# Tuning a minibinder against a bacterial DUF1330 protein

The target, a bacterial DUF1330 domain-containing protein or one domain of it: MTAYISITREKTRDPELFEEYKSKVRSTLAAYGAVILANQGRHDVLEGAPTEGVVLLKFSTYDDALAWYHSEAYQSVSVPRLQGSDHRYVIFDGMDGS

The starting design, an 84-residue minibinder: DNKILIDEREQEIRGKKYFIYFALIKELDLAMIMFFDLDSGETRFIINYKDKIEVFKAKAKTKEEAVKKMEEILKEKVKEIENQ

Backbone model:
């Protein structure tokens, strides 16, 4: 079943560290078949807490999405992101039969 | 002396609870992150030095023991780098 990860950036404390993370993250996605559906484009917060940006990733399966998140490749480049910014990650199933 | 940024958080994914401890030494292009499973004690350490990845695994009885192991590994790596 198709799965997604939505990522909302709640706060950027250190733009240089966040940019360092961004420069390395794309290369971690291909091994897991990830498709970037949205990447920091125009957004409006209609209800709820503010966000500075939105990313949407699509994976062929929930397990692929979870495996990417836990991968050594992804986690190894995430430390600058963790030090320099706050995000909310949500993994969820799609509705189609894939 | 190298500046070390250190922080921690807890995370729960699908009922599994993790203590996460992470360090960045920007001057060395060195980052390290630890995942300590709060239930099983299984611990994973990931080091990124100049985009070279090393992974270590251990078992710890407490998160304090896991942090001590991480700090020992990090100190050894820094010493190795500085002796090049």
């Amino acid at each position: 079943m198709t799965a997604y990860i939505s990522i909302t950036r709640e706060k950027t404390r250190d733009p240089e560290l966040f940019e360092e993370y961004k420069s390395k993250v794309r290369s971690t996605l291909a091994a897991y078949g990830a498709v970037i559906l949205a990447n920091q484009g125009r957004h409006d917060v209609l209800e709820g807490a503010p966000t500075e940006g939105v990313v949407l990733l699509k994976f062929s399966t929930y397990d692929d999405a979870l495996a990417w998140y836990h991968s050594e490749a992804y986690q190894s480049v995430s430390v600058p992101r963790l030090q320099g910014s706050d995000h909310r990650y949500v993994i969820f199933d799609g509705m189609d039969g894939s | 002396d190298n500046k070390i940024l250190i922080d921690e958080r807890e995370q729960e994914i699908r009922g599994k609870k993790y203590f996460i401890y992470f360090a960045l030494i920007k001057e060395l292009d060195l980052a390290m992150i630890m995942f300590f499973d709060l239930d099983s004690g299984e611990t994973r350490f990931i080091i990124n030095y100049k985009d070279k990845i090393e992974v270590f695994k251990a078992k710890a009885k407490t998160k304090e023991e896991a942090v001590k192991k991480m700090e020992e590994i990090l100190k050894e790596k820094v010493k190795e780098i500085e002796n090049q």

The site is mostly helical, taking in target residues from E16 to K24 and from L66 to Q83, with R13, S85 and D86 nearby. The binder faces it with a five-stranded sheet. All structures and binding outcomes here are predictions, with no measured affinities behind them.

Every substitution is in the binder. Each variant is made from the running best, initially the starting design, and compared with it.

## 1. R14Q

Binder R14 sits in a loop and rests against target L66. What happens when it becomes a neutral glutamine?

Result: R14Q is predicted to improve binding and becomes the running best. Q14 keeps the L66 contact and adds a hydrogen bond to target H70, which its shorter polar side chain may be better placed to make.

The wider interface shifts too, so that bond may not be the whole explanation. Binder L5 meets target L17, and binder R9 bonds to the backbone of target L82 while nearing the like-charged R13. Binder Q11 and I13 lose target Y69, and binder K26 loses its salt bridge to target E16.

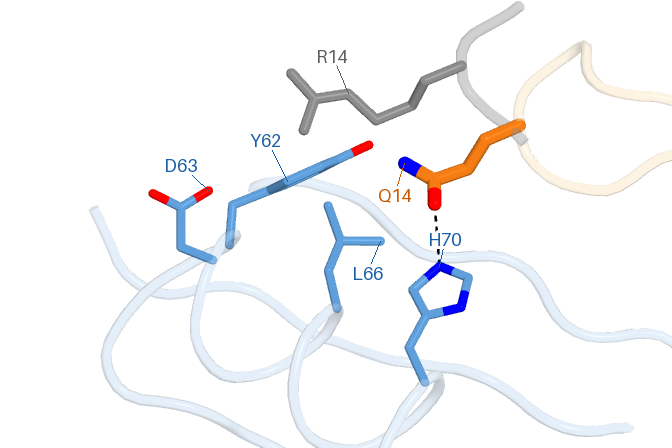
R14Q near target L66 and H70, with the old side chain gray, the new one orange and target residues blue. In every panel, a dashed line is a polar contact in that particular model; the text counts only contacts that most of the models share.

## 2. F22T+A31M

Binder F22, on strand 2, lies against target V79, L82 and Q83, while A31, on strand 3, touches V79. What comes of shrinking the first and lengthening the second?

Result: The modelled interaction gets stronger, and both substitutions are carried forward. T22 keeps V79 and hydrogen-bonds to Q83. M31 stretches across target K24, S76, V77, V79 and P80. Binder D7 gains contact with Q83, while binder L5, Q14 and L24 ease away from target L17, L66 and P80, respectively.

Flexible methionine plausibly fills space that alanine left empty, and threonine suits the Q83 amide, but their contributions cannot be separated.

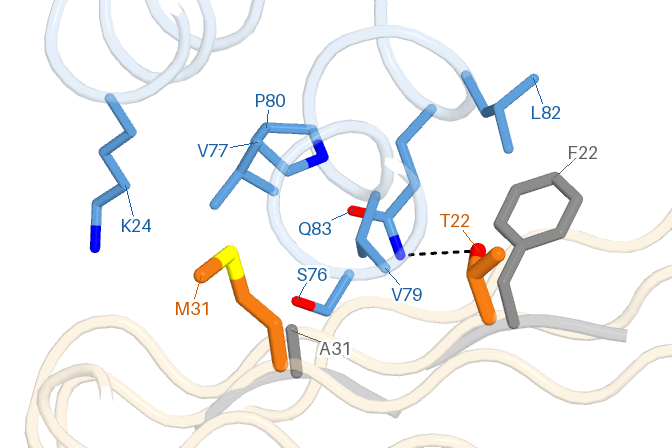
F22T and A31M beside target K24, S76, V77, V79, P80, L82 and Q83.

## 3. R9Q

Binder R9, on strand 1, forms a salt bridge with target D86, leans on L82 and bonds to its backbone, all close to the positive R13. How does glutamine fare here?

Result: Predicted binding is greatly impaired, and R9 stays. Q9 retains the backbone bond but loses the salt bridge and the packing against L82. Arginine's reach and charge appear to be worth more than any repulsion from R13. Small shifts elsewhere, including a backbone bond from binder T22 to target Q83, do not compensate.

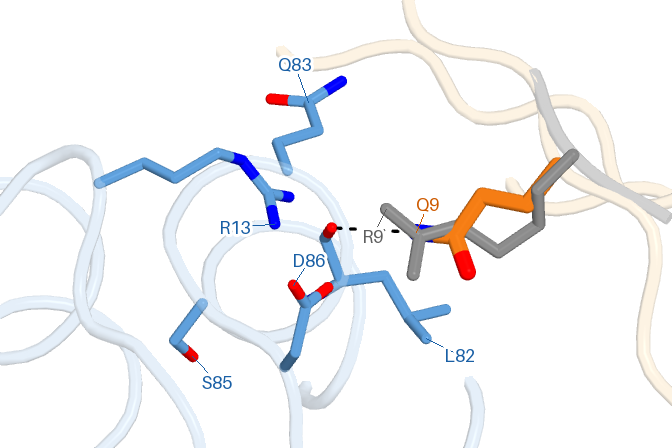
R9Q with target R13, L82, S85 and D86.

## 4. Q14L+I46R

Binder Q14 hydrogen-bonds to target H70, and I46, on strand 4, sits against target E72. What do leucine and arginine do in their places?

Result: The modelled interaction gets much weaker, and the pair is dropped. No reliable bound arrangement emerges, so new contacts cannot be read. Leucine's side chain cannot make the H70 bond, and arginine, although opposite in charge to E72, may fit poorly in isoleucine's space. Either could be responsible.

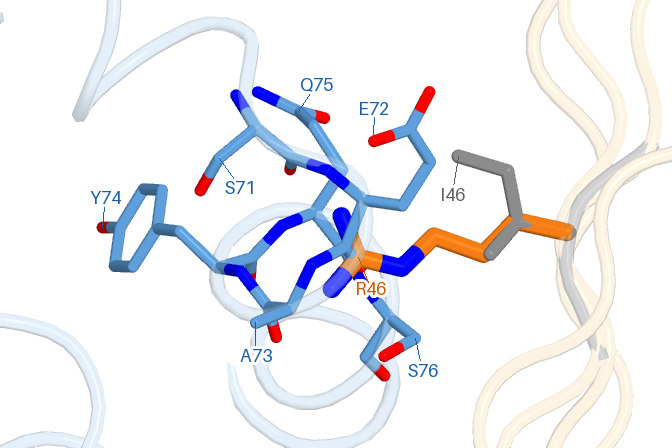
I46R, overlaid on the earlier design's pose, near target E72, Q75 and S76.

## 5. L5K

Binder L5, on strand 1, makes a backbone hydrogen bond with target Q83. Does swapping its nonpolar side chain for lysine matter?

Result: Predicted binding is essentially unchanged, and the running best keeps L5. K5 makes the same bond, which suggests that this position contributes mainly through its backbone.

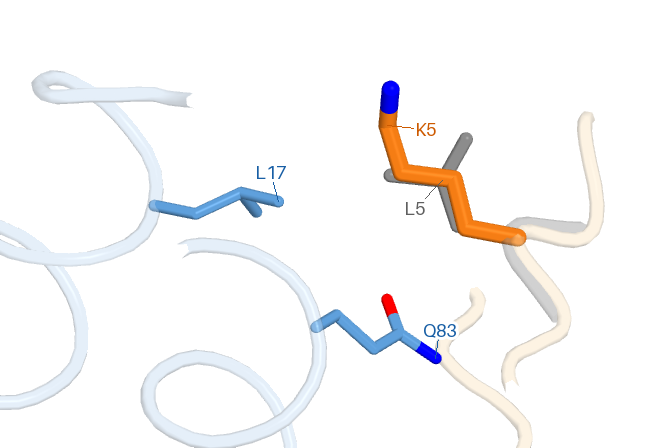
L5K beside target L17 and Q83.

## 6. I13V+A23G

Binder I13, on strand 1, contacts target Y69 in the current model, and A23, on strand 2, only grazes target V79 and Q83. What follows from trimming a carbon from each?

Result: The pair is predicted to impair binding severely and is discarded. The model cannot place the binder with confidence. Valine may fall short of the tyrosine ring, and glycine may loosen the strand that carries T22, but neither effect is tested alone.

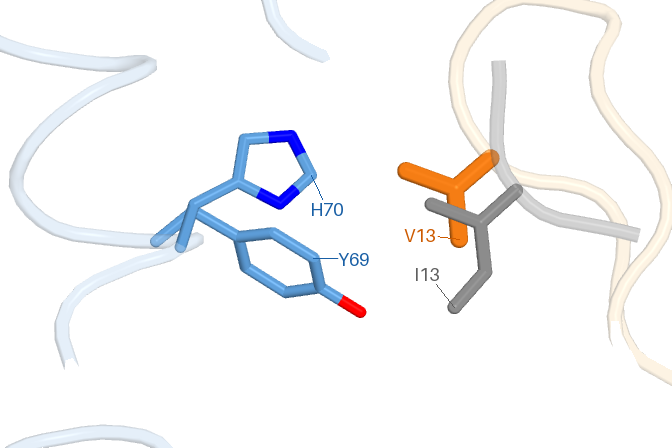
I13V next to target Y69 and H70.

## 7. K26G+I33M

Binder K26, in a loop, has only faint contact with target E16, L17 and E20. I33, on strand 3, nestles against target V79. How does the design respond to glycine and methionine?

Result: The modelled interaction weakens sharply, with no dependable docking, and neither substitution is kept. Glycine removes a positive charge near acidic target residues. Methionine gives up the β-branched shape that favors strands and may hold position 33 against V79. Both are possible causes.

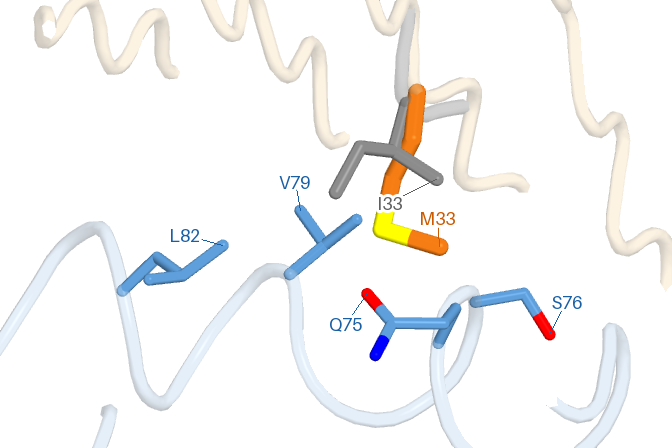
I33M, overlaid on the earlier design's pose, near target Q75, V79 and L82.

## 8. I6K+I46R

Binder I6, on strand 1, just brushes target Q83, while I46 lies against target E72. What if both become positively charged?

Result: Binding is predicted to be far weaker, and the running best stands. The position of the binder is too uncertain to assign contacts. This second setback with I46R casts suspicion on it, though it has a partner substitution each time.

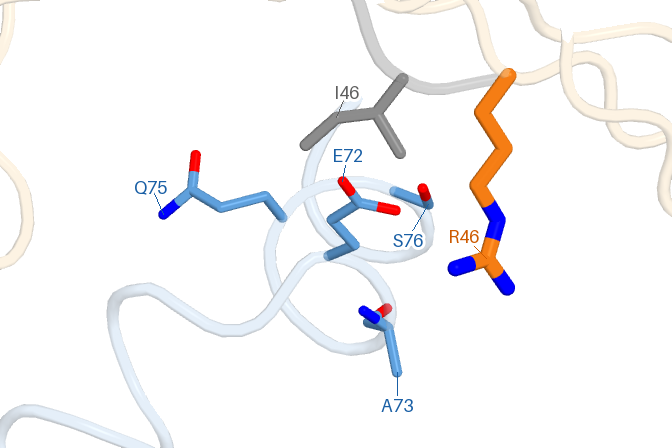
I46R with target E72, A73, Q75 and S76.

## 9. I6E+M70F

Binder I6 is at the fringe of target Q83, and binder M70, in the helix, has no lasting contact with the target. What is the effect of glutamate and phenylalanine?

Result: The pair is predicted to improve binding and joins the running best. E6 still only skims Q83, and F70 makes no persistent target contact. The visible gain is a hydrogen bond from binder R9 to the backbone of target S85. The substituted residues' own contacts do not explain the outcome; an indirect effect on the binder's fold is possible.

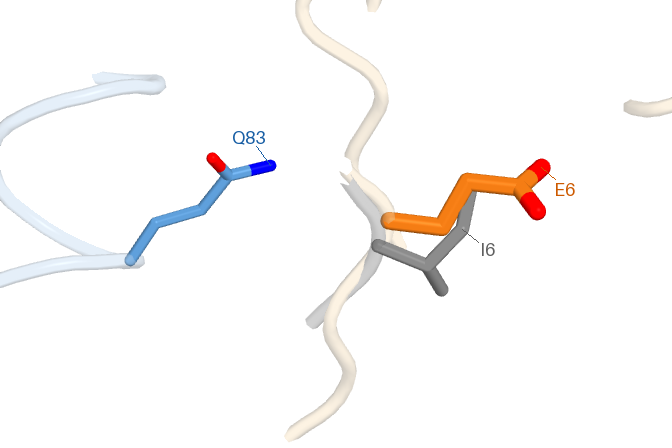
I6E beside target Q83.

## 10. I53A

Binder I53, on strand 5, covers target E72 and A73. What does cutting it back to alanine do?

Result: The modelled interaction gets weaker, so I53 remains. A53 touches E72 but no longer reaches A73, and the lost nonpolar coverage is the likely cost. Binder R9 also loses its bond to target S85. Binder I46 meets target S76 and binder D51 forms a salt bridge with target K24, without making up the difference.

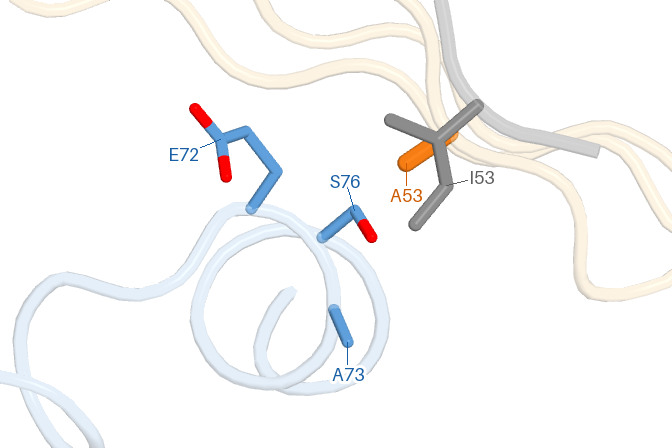
I53A near target E72, A73 and S76.

## 11. E6R+I33Y

Binder E6 lies at the edge of target Q83, and I33 rests on target V79. How does a charge reversal combine with an aromatic ring?

Result: Together they are predicted to impair binding, and they are set aside. R6 remains peripheral. Y33 hydrogen-bonds to target Q75 and spreads over Q75, V79 and L82, while binder R9 loses its bond to target S85. A broader footprint is no guarantee of better predicted binding: the ring may strain the fit, or the reversed charge may be unfavorable.

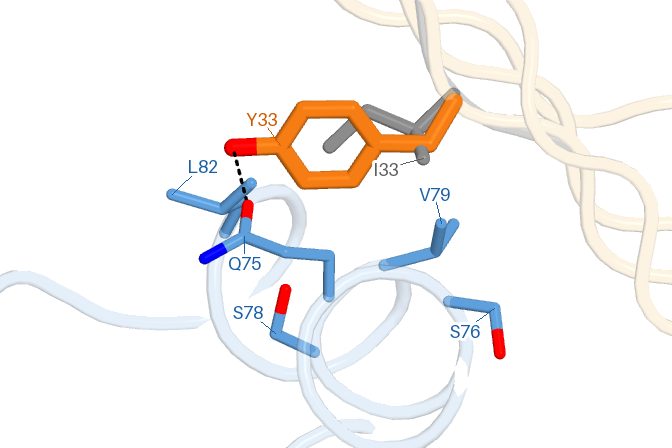
I33Y with target Q75, V79 and L82.

## 12. E6D+M31L

Binder E6 makes little contact beyond a brush with target Q83, whereas M31 spans target K24, S76, V77, V79 and P80. What happens when each takes a chemically similar side chain?

Result: Predicted binding falls steeply, no convincing complex forms, and E6 and M31 are retained. Branched leucine may be unable to follow the surface as methionine does. Aspartate is also a poor strand former, so the loss cannot be pinned on position 31.

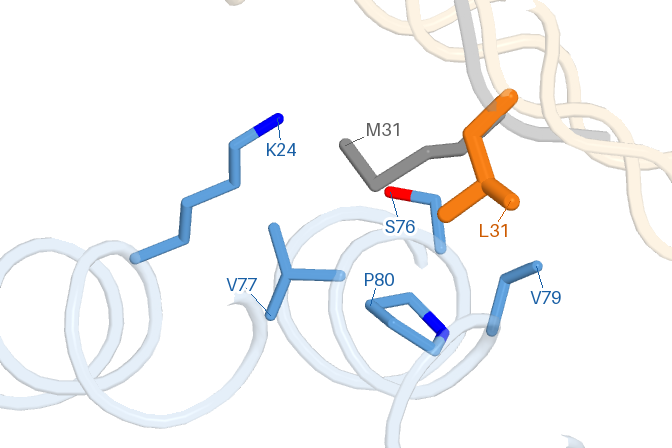
M31L, overlaid on the earlier design's pose, among target K24, S76, V77, V79 and P80.

## 13. L24H

Binder L24, on strand 2, is in loose contact with target L17, E20, V79, P80 and Q83. What does histidine do in this mixed environment?

Result: The modelled interaction holds about level, and L24 is kept. H24 hydrogen-bonds to E20 and settles against V79 and P80, while binder R9 loses its bond to target S85. These changes may offset each other, or the cost of partly burying a polar ring may cancel its new contacts.

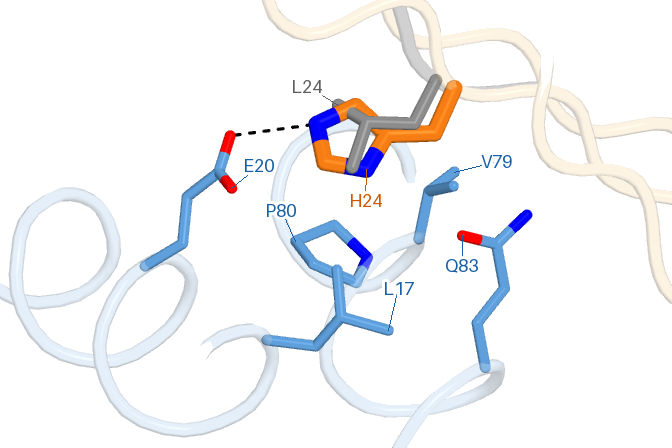
L24H with target L17, E20, V79 and P80.

## 14. D7P+I33M

Binder D7, on strand 1, leans against target Q83, and I33 against target V79. How do proline and methionine fare?

Result: The variant is predicted to impair binding heavily and is not kept. Its binding mode is unresolved. Proline lacks a backbone NH and could distort the strand that carries R9. I33M has now appeared in two much weaker predictions, though never alone.

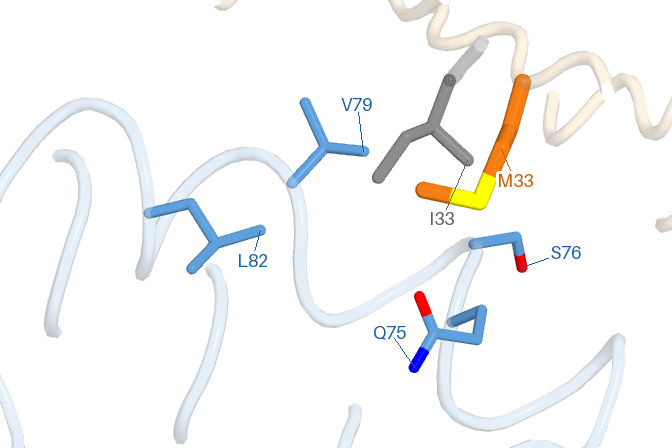
I33M near target Q75, S76, V79 and L82.

## 15. R9N+I46V

Binder R9 pairs with target D86, lies against L82 and bonds to the backbones of L82 and S85. I46 contacts target E72. What comes of shortening both?

Result: The modelled interaction gets far weaker, without a trustworthy pose, and the running best is unchanged. Asparagine lacks arginine's length and charge, so the loss is consistent with R9Q. Valine's share is unknown.

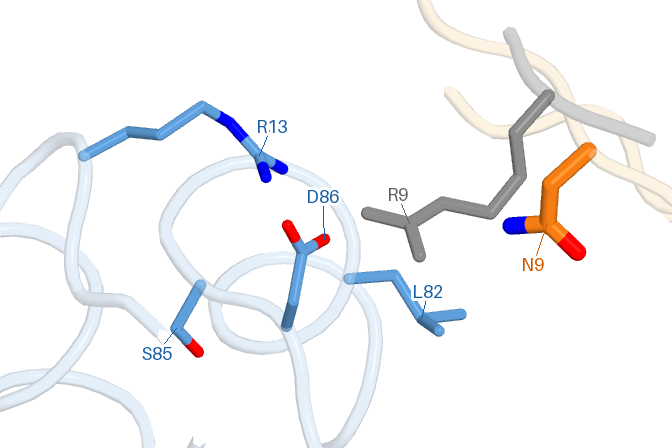
R9N with target R13, L82, S85 and D86.

## 16. R9K+N48Y

Binder R9 engages target L82, S85 and D86, while N48, on strand 4, touches and hydrogen-bonds to target S76. What if they become lysine and tyrosine?

Result: A large loss of binding is predicted, and both are rejected. The model finds no settled way to dock the binder. Lysine keeps the charge but lacks the guanidinium group that lets arginine bond to several partners at once. Tyrosine may also be too bulky beside S76, so this variant cannot show whether charge alone suffices at position 9.

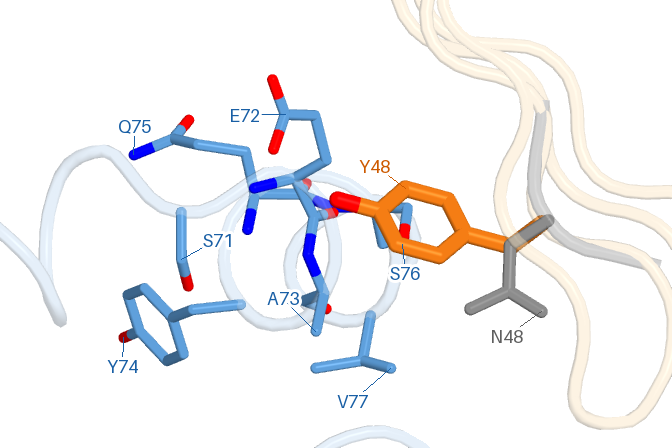
N48Y, overlaid on the earlier design's pose, near target A73, S76 and V77.

## 17. L5P+R44E

Binder L5 has its backbone bond to target Q83, and R44, on strand 4, only just reaches target E72. How do proline and glutamate affect the complex?

Result: The modelled interaction is much weaker, and the pair is left behind. P5 preserves the backbone bond, but E44 puts a negative charge beside E72, and binder R9 loses its bond to target S85. Repulsion is a plausible cause, as is strain from proline in strand 1.

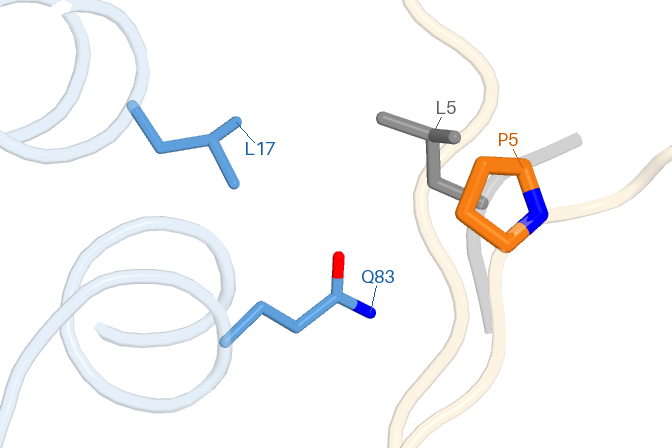
L5P beside target L17 and Q83.

## The overall best

The best design is variant 9, which combines I6E+R14Q+F22T+A31M+M70F. It is predicted to bind far better than the starting design, with a confidently modelled interface.

Its sequence: DNKILEDEREQEIQGKKYFIYTALIKELDLMMIMFFDLDSGETRFIINYKDKIEVFKAKAKTKEEAVKKFEEILKEKVKEIENQ

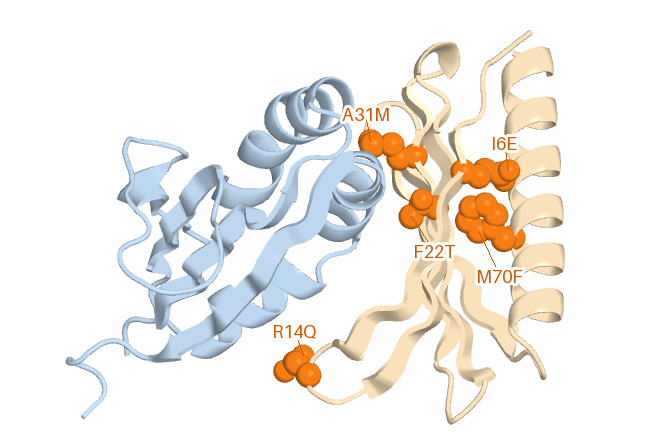
The final complex, with the target pale blue, the binder pale orange and side chains that differ from the start shown as orange spheres.

## What this target wants from a binder

The predictions favor arginine at binder position 9, reaching target D86 and the backbones of L82 and S85. They also favor glutamine at 14, bonding to target H70, and a large nonpolar side chain at 53, covering target E72 and A73. These positions have the clearest support, because each is tested alone.

Around target V79, the favored combination is a small polar T22 bonding to target Q83, a long flexible M31 and a β-branched I33. On evidence from paired substitutions, the models also favor keeping binder I13 against target Y69, I46 against E72 and N48 at S76. In the final model, binder K26 and D29 add salt bridges to target E20 and K24, while binder F35 and V55 rest on target Q75 and E72. Binder position 5 tolerates lysine, and position 24 histidine.

The predictions argue against shortening binder R9 or I53. With less certainty, they discourage proline or glycine in the strands, arginine at binder position 46, leucine at 31 and a negative charge facing target E72.